# Tuning a minibinder against a Kutzneria ricin B lectin domain protein

The target is a ricin B lectin domain-containing protein from Kutzneria: MREKRSMYTRLAALIITVALTLPTAASRADAQPLGGPAASARQPHTYTFIIVARHSGKCLEVSDASVADGANVDQWTCTGSTNQQWSFYYVNDNEYLMVARHSGKCLQVSDASVADGANVDQWTCDGRANQLWSFYHVGSNNYLAVARHSGKCLEVAGASVVDGANVDQRTCDGSANQQWRLGS

The starting minibinder has 71 residues: MSEEEEIYDELKEIYDEVMDNRGGEFSEEDWERIRDLAAEVFGDEADEFVKFFKKNPIHLLVFIGYIKSLL

In silico complex, binder last:
Amino acid sequence: MREKRSMYTRLAALIITVALTLPTAASRADAQPLGGPAASARQPHTYTFIIVARHSGKCLEVSDASVADGANVDQWTCTGSTNQQWSFYYVNDNEYLMVARHSGKCLQVSDASVADGANVDQWTCDGRANQLWSFYHVGSNNYLAVARHSGKCLEVAGASVVDGANVDQRTCDGSANQQWRLGS
Amino acid sequence: MSEEEEIYDELKEIYDEVMDNRGGEFSEEDWERIRDLAAEVFGDEADEFVKFFKKNPIHLLVFIGYIKSLL
Repeated sequence: MREKRSMYTRLAALIITVALTLPTAASRADAQPLGGPAASARQPHTYTFIIVARHSGKCLEVSDASVADGANVDQWTCTGSTNQQWSFYYVNDNEYLMVARHSGKCLQVSDASVADGANVDQWTCDGRANQLWSFYHVGSNNYLAVARHSGKCLEVAGASVVDGANVDQRTCDGSANQQWRLGS
Repeated sequence: MSEEEEIYDELKEIYDEVMDNRGGEFSEEDWERIRDLAAEVFGDEADEFVKFFKKNPIHLLVFIGYIKSLL
């Protein structure tokens, strides 16, 4: 009985957290992270995922673990480091913020560009459409990640398999370099 | 092992089996197992959570992560 009541309390907090990540409250231009881990050392860290590109088996990361706005995002051999760990914050519909654990910043398409090849970087979370990602299952535990503003897919450029290969956006075609497995 | 740990383990097993081996196609039996597990926690609200998970398996995966973070 105590465990069931404790579970209700925890899951009620989950429901409240999901509801409280409303874009209007957290998306104003105050440059504050949306419940970002940078605000508290007491946040539960077991909530993060690694994000693995299907074609290469490598992890989505913020390059060099930089904490700066505009720091590049690439693929790299999975190391378990916090710049390869991402928290998902529900916003609405099928959309999430993807927050890098090391910096508390959001995955975005740079400048909200709608072009194929537009770069992906990290930026202070502001809840704008270029920071909102929908996930579409495509089989065998792989997802397309689609940016709201452009309707385009997160990809490893040119399907490169090397460490440091750039990550950008591109028209979705379902190729393996646009497919991502979420792990823990 | 706590009841929460058992719920996490069973939800994760269902998710992994379906997503890895069945192309992401949850059966009615899978949803009934998920509903039963959710009902141990949510009681009468379990159906609303299952409706949310049915919209996209990513929601179930994120929920499983939240349960683990509470352990």

The site combines a target helix bearing Tyr8 and Leu11 with a largely aromatic strand surface that includes Tyr90, Tyr96, Phe135 and Tyr143. Nearby loops offer Asn94 and Asn141 for hydrogen bonding. All structures and outcomes here are model predictions, untested by experiment.

Each design makes substitutions in the parent sequence, meaning the best binder so far.

## F42Y and I58F

Q: With F42Y and I58F, is the complex more or less stable?

A: More stable, the model predicts. In the binder's fourth helix, Ile58 packs against the target's Tyr96, Phe135 and Tyr143. Phe58 keeps these, reaches Phe88 and Leu182, and adds a backbone hydrogen bond to Tyr143. In the second helix, Tyr42 gives up Phe42's contact with target Leu11, and the pose shifts.

The larger ring plausibly fills the aromatic patch better, though the two substitutions cannot be credited separately. Both enter the parent sequence.

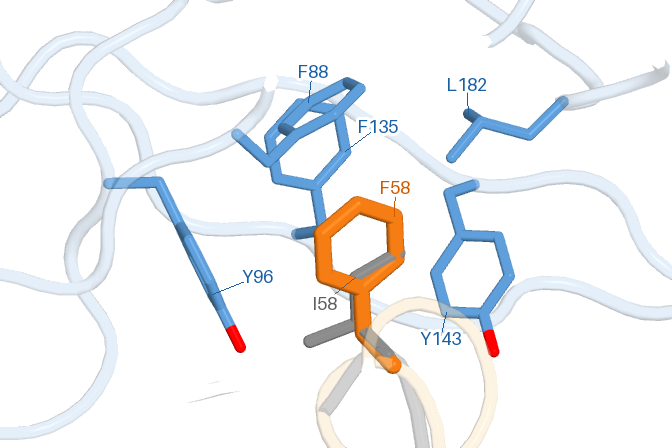
I58F among the target's Phe88, Tyr96, Phe135, Tyr143 and Leu182, with the old side chain gray, the new one orange and target residues blue. Dashes in these pictures mark polar contacts in a single prediction; the discussion ignores those that don't recur across predictions.

## F58L and S69P

Q: What do F58L and S69P do to binding?

A: They sharply weaken predicted binding, leaving no reliable pose. Leucine removes the ring from the aromatic patch, while proline replaces a fourth-helix serine that rests on target Tyr47. Poorer packing or a distorted helix could be responsible.

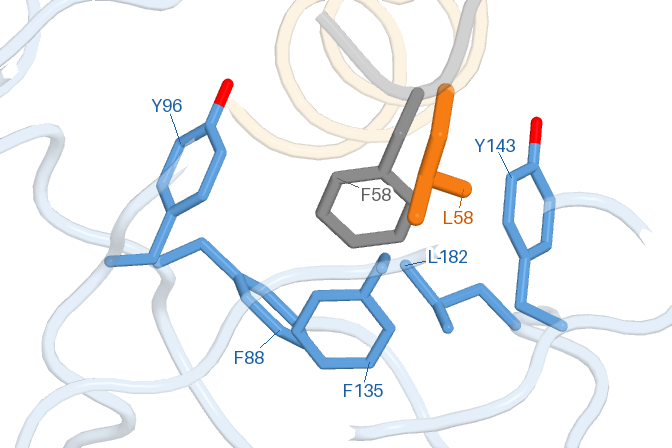
F58L laid onto the parent's pose, beside target Phe88, Tyr96 and Phe135.

## G24S

Q: Would you keep the G24S variant or drop it?

A: Drop it; predicted binding suffers badly. The binder's loop residue Gly24 only grazes target His137. Serine hydrogen-bonds to it, but the pose moves, and binder Met19 and Leu61 lose their packing on target Asn141 and Phe49, respectively. The loop may need glycine's backbone freedom.

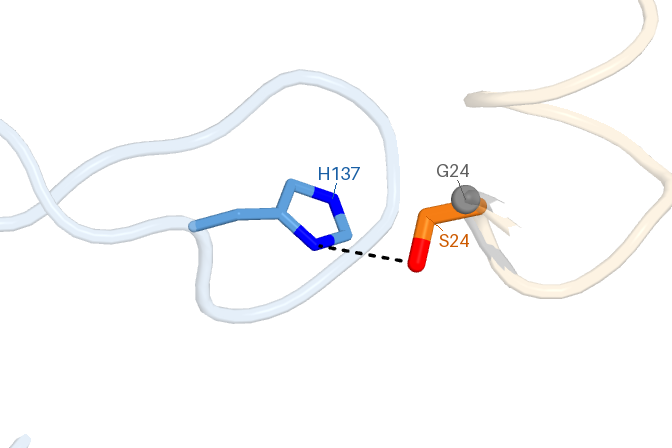
G24S next to target His137.

## F52Y

Q: Does F52Y loosen the binder's hold on the target?

A: Yes, the modelled hold is much reduced. Phe52, in the third helix, packs against target Tyr90, whereas tyrosine hardly reaches it. The shifted binder gains a salt bridge from Glu3 to target Lys4 but loses Phe58's hydrogen bond to Tyr143. The added hydroxyl may fit poorly here.

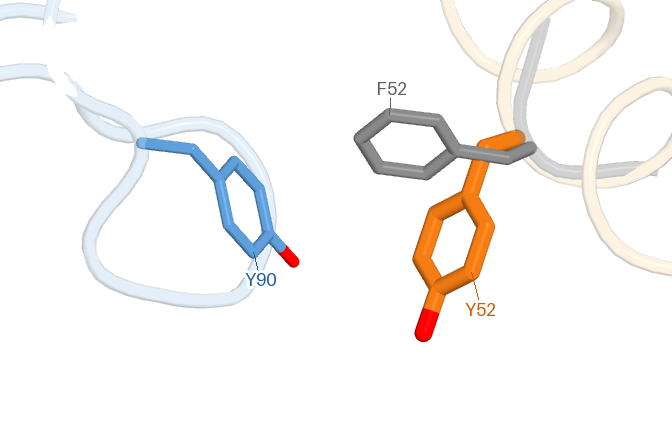
F52Y next to target Tyr90.

## Y66R

Q: Is binding enhanced by Y66R?

A: No, it is predicted to diminish. Tyr66, in the fourth helix, packs against target Leu34. Arginine instead hydrogen-bonds to the backbone of target Phe88, and Phe58's bond to Tyr143 disappears as the pose shifts. A flexible, charged chain seems a poor trade for the ring.

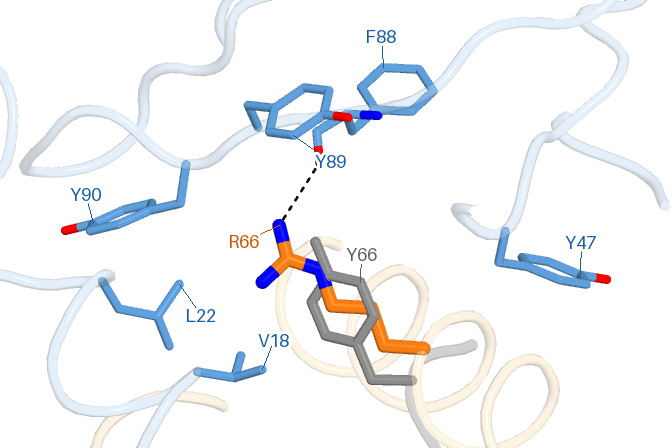
Y66R near target Val18, Tyr47, Phe88 and Tyr90.

## E45I and V62P

Q: Do E45I and V62P make the complex more or less stable?

A: Far less stable in the prediction, with no dependable pose. Glu45, in the third helix, has no consistent target contact, but Val62 sits against target Phe88 and Tyr96. Proline cannot donate a helical backbone hydrogen bond, making it the likelier, though unproven, culprit.

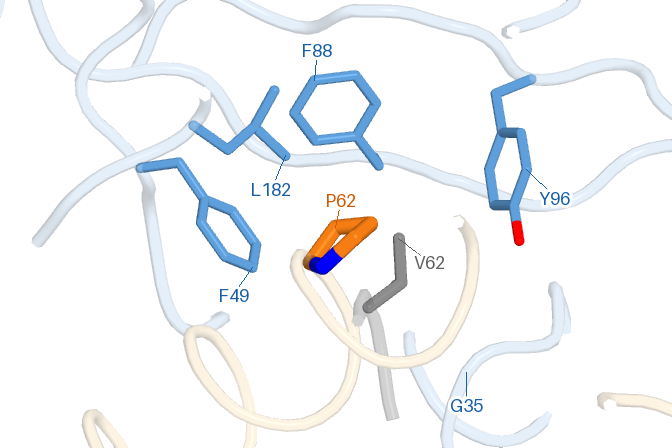
V62P laid onto the parent's pose, near target Phe49, Phe88 and Tyr96.

## G24W

Q: How does G24W affect binding?

A: It greatly weakens computed binding. Where glycine skims target His137, tryptophan packs against His137, Gly139 and Ser140, and the pose shifts. Both a small polar residue and a large aromatic one add contacts yet fare worse, which suggests glycine itself matters to this loop.

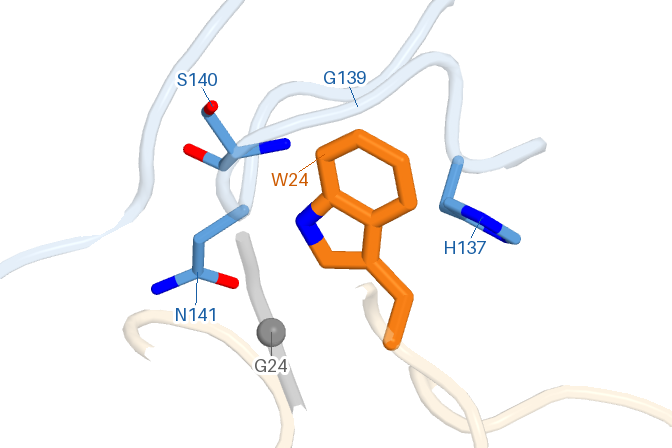
G24W beside target His137, Gly139, Ser140 and Asn141.

## L70P

Q: Is L70P one to keep or drop?

A: Drop it; expected binding falls steeply. Leu70, at the end of the fourth helix, has no lasting target contact, and proline just brushes target His45. In the altered pose, binder Tyr15 loses Asn141, and Phe52 trades target Tyr90 for Ile15. Proline may disturb the helix end and affect distant contacts.

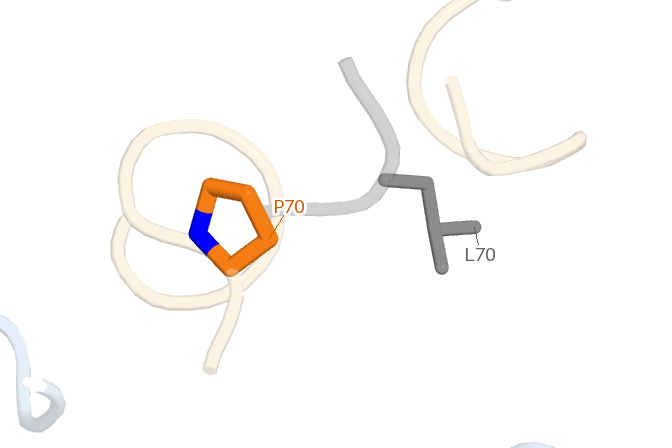
L70P, with no target residue close enough to be drawn.

## G65L

Q: Does G65L reduce the binder's grip?

A: Yes, the predicted grip is far weaker. Gly65, in the fourth helix, lightly touches target Tyr47 and Phe49. Leucine packs on Phe49 and Leu182, but the binder moves and its Leu61 loses Phe49. The added bulk probably keeps the helix from lying close.

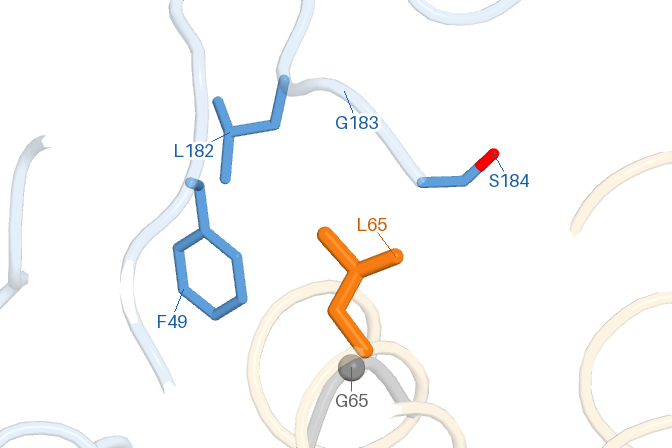
G65L beside target Phe49 and Leu182.

## S69R

Q: Does S69R enhance binding?

A: No, modelled binding is greatly diminished. Arginine packs against target Tyr47, as serine does, while the pose shifts and binder Tyr15 stops packing on Asn141. The local contacts don't explain so large a loss.

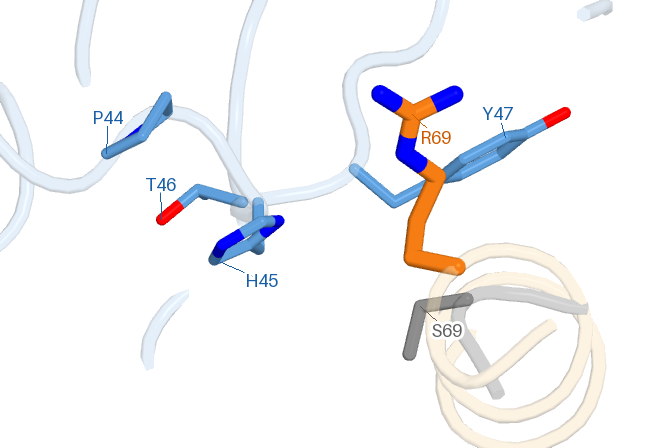
S69R near target Pro44, His45, Thr46 and Tyr47.

## M19I and F58H

Q: With M19I and F58H, is the complex more or less stable?

A: Much less stable by prediction, and no trustworthy pose emerges. Met19, in the first helix, packs against target His137 and Asn141, which a shorter, branched isoleucine may struggle to reach. Histidine keeps a ring at 58, but a smaller, more polar one. Either change could be costly.

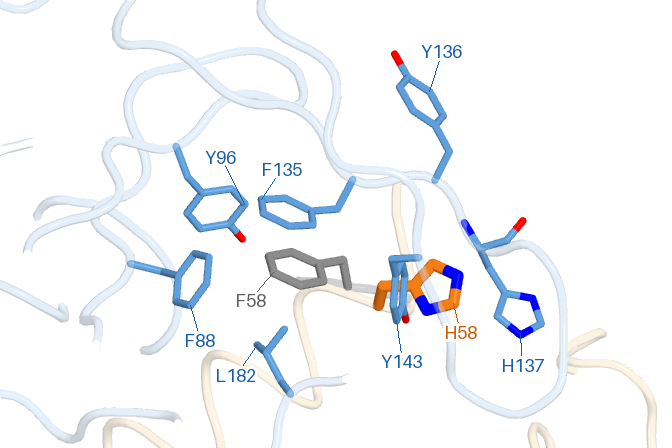
F58H laid onto the parent's pose, near target Tyr96, Phe135 and Tyr143.

## N56L and Y66Q

Q: What do N56L and Y66Q do to binding?

A: They severely weaken predicted binding, and the model cannot place the binder with confidence. Asn56, in the loop before the fourth helix, hydrogen-bonds to target Asn94 and the Phe135 backbone. Leucine's side chain can do neither, and glutamine removes the ring that meets target Leu34. Their separate effects are unknown.

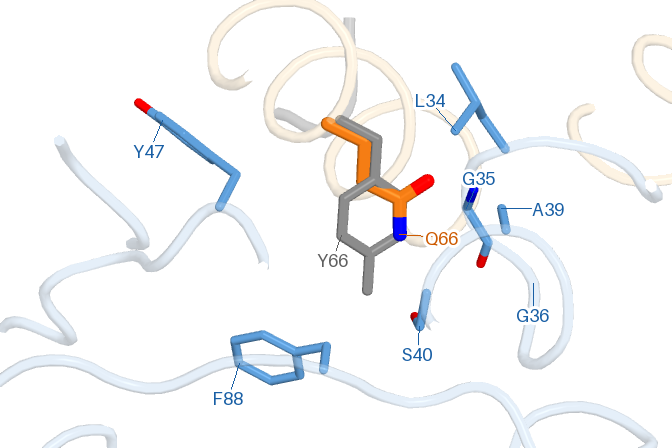
Y66Q laid onto the parent's pose, near target Leu34, Tyr47 and Phe88.

## F49K and F58N

Q: Would you keep or drop F49K with F58N?

A: Drop it; computed binding suffers heavily, with no settled pose. The binder's own Phe49, in the third helix, makes no stable target contact, though it may support the fold. Asparagine at 58 offers a small polar group to a hydrophobic patch. Both substitutions may contribute.

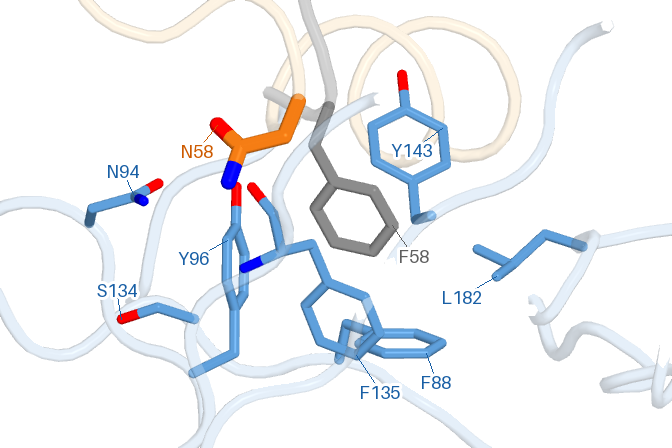
F58N laid onto the parent's pose, near target Phe88, Tyr96 and Phe135.

## F58I and I67E

Q: Do F58I and I67E loosen the hold?

A: Yes, the predicted hold is much looser. Ile58 retains target Phe135, Tyr143 and Leu182 but loses Phe88, Tyr96 and the hydrogen bond. Glu67, replacing a fourth-helix isoleucine with no regular target contact, forms a salt bridge with target Arg10.

In the shifted pose, binder Glu4 also pairs with target Arg5, while Asn56 loses its bond to Asn94. The new charge pairs apparently cannot offset the losses.

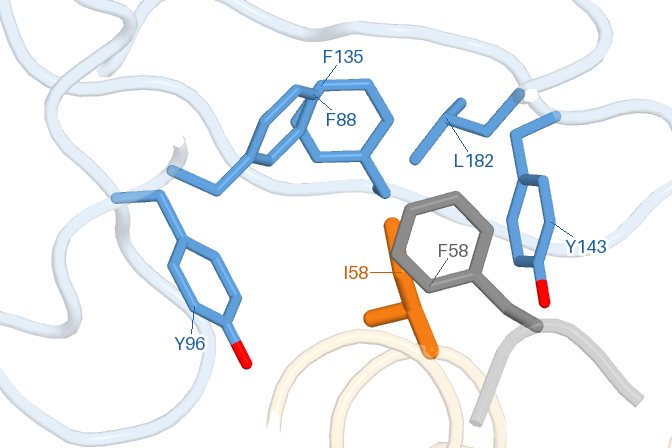
F58I among target Phe88, Tyr96, Phe135, Tyr143 and Leu182.

## N56Q

Q: Is binding enhanced by N56Q?

A: No, it is expected to weaken. Glutamine still packs against target Asn94, but the pose shifts and both of asparagine's hydrogen bonds vanish. The amide is the same, so the extra methylene probably carries it out of position.

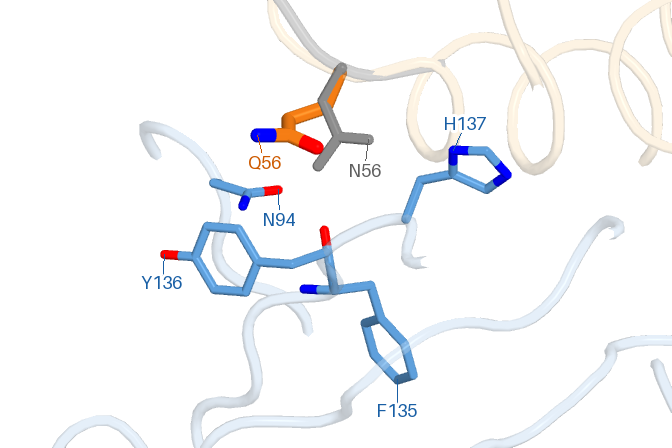
N56Q beside target Asn94 and Phe135.

## F58S

Q: Does F58S leave the complex more or less stable?

A: Far less stable in the model, with no credible pose. This substitution isolates position 58. Serine is too small and polar to cover target Phe88, Tyr96, Phe135, Tyr143 and Leu182, which supports reading the phenylalanine as an anchor.

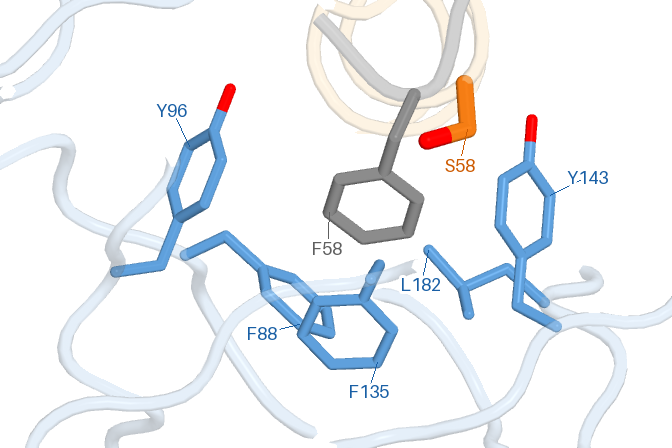
F58S laid onto the parent's pose, near target Phe88, Tyr96, Phe135 and Tyr143.

## V41I

Q: What does V41I do to binding?

A: It strengthens predicted binding. In the parent sequence, the second helix's Val41 has no persistent target contact. Isoleucine just reaches target Tyr8, and the pose shifts. So light a touch hardly explains the gain, although the extra carbon may help the helices settle. V41I is carried forward.

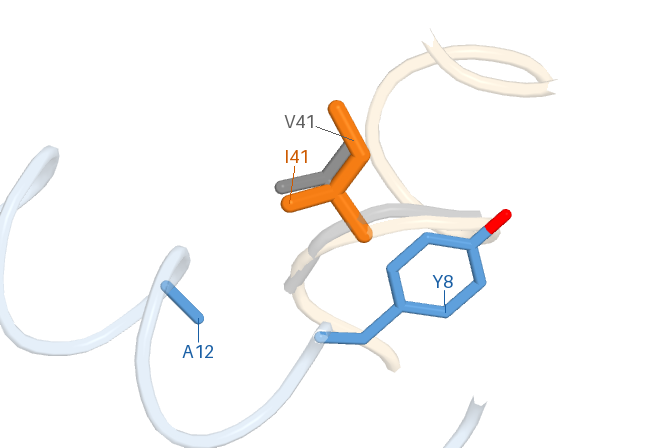
V41I near target Tyr8 and Ala12.

## The resulting binder

The best design combines V41I, F42Y and I58F: MSEEEEIYDELKEIYDEVMDNRGGEFSEEDWERIRDLAAEIYGDEADEFVKFFKKNPFHLLVFIGYIKSLL

It is predicted to bind far better than the starting binder, with a confidently modelled interface.

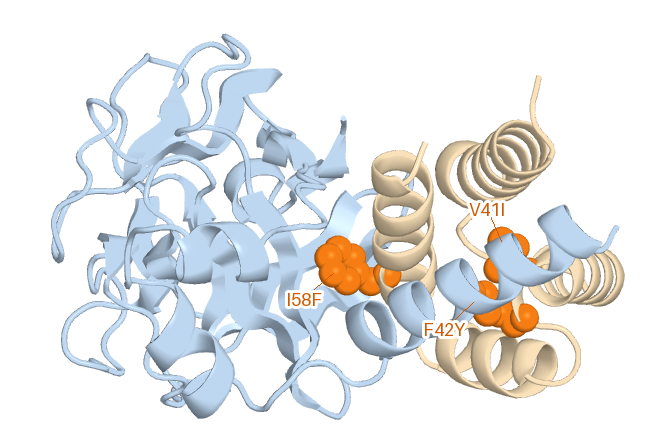
The final complex, with the target pale blue, the binder pale orange and side chains that differ from the start as orange spheres.

## What this target wants

The predictions favor a large hydrophobic ring at binder position 58, covering target Phe88, Tyr96, Phe135, Tyr143 and Leu182. Around it, His59, Leu61 and Val62 extend the packing, Phe52 meets target Tyr90, and Asn56 supplies a short amide for two hydrogen bonds.

From the first helix, Tyr15 and Met19 engage target Asn141, and the final model pairs Glu3 and Asp20 with target Lys4 and Arg181. Along the target's helix, the favored design has hydrophobic or aromatic partners: Ile41 near Tyr8, Tyr42 on Ala12, Phe49 on Ile16, Phe63 on Ile15 and Tyr66 on Val18.

The models also favor retaining glycine at 24 and 65 and serine at 69. They argue against prolines in the fourth helix, smaller or polar residues at 58, a hydroxyl on Phe52, and new contacts that displace established ones.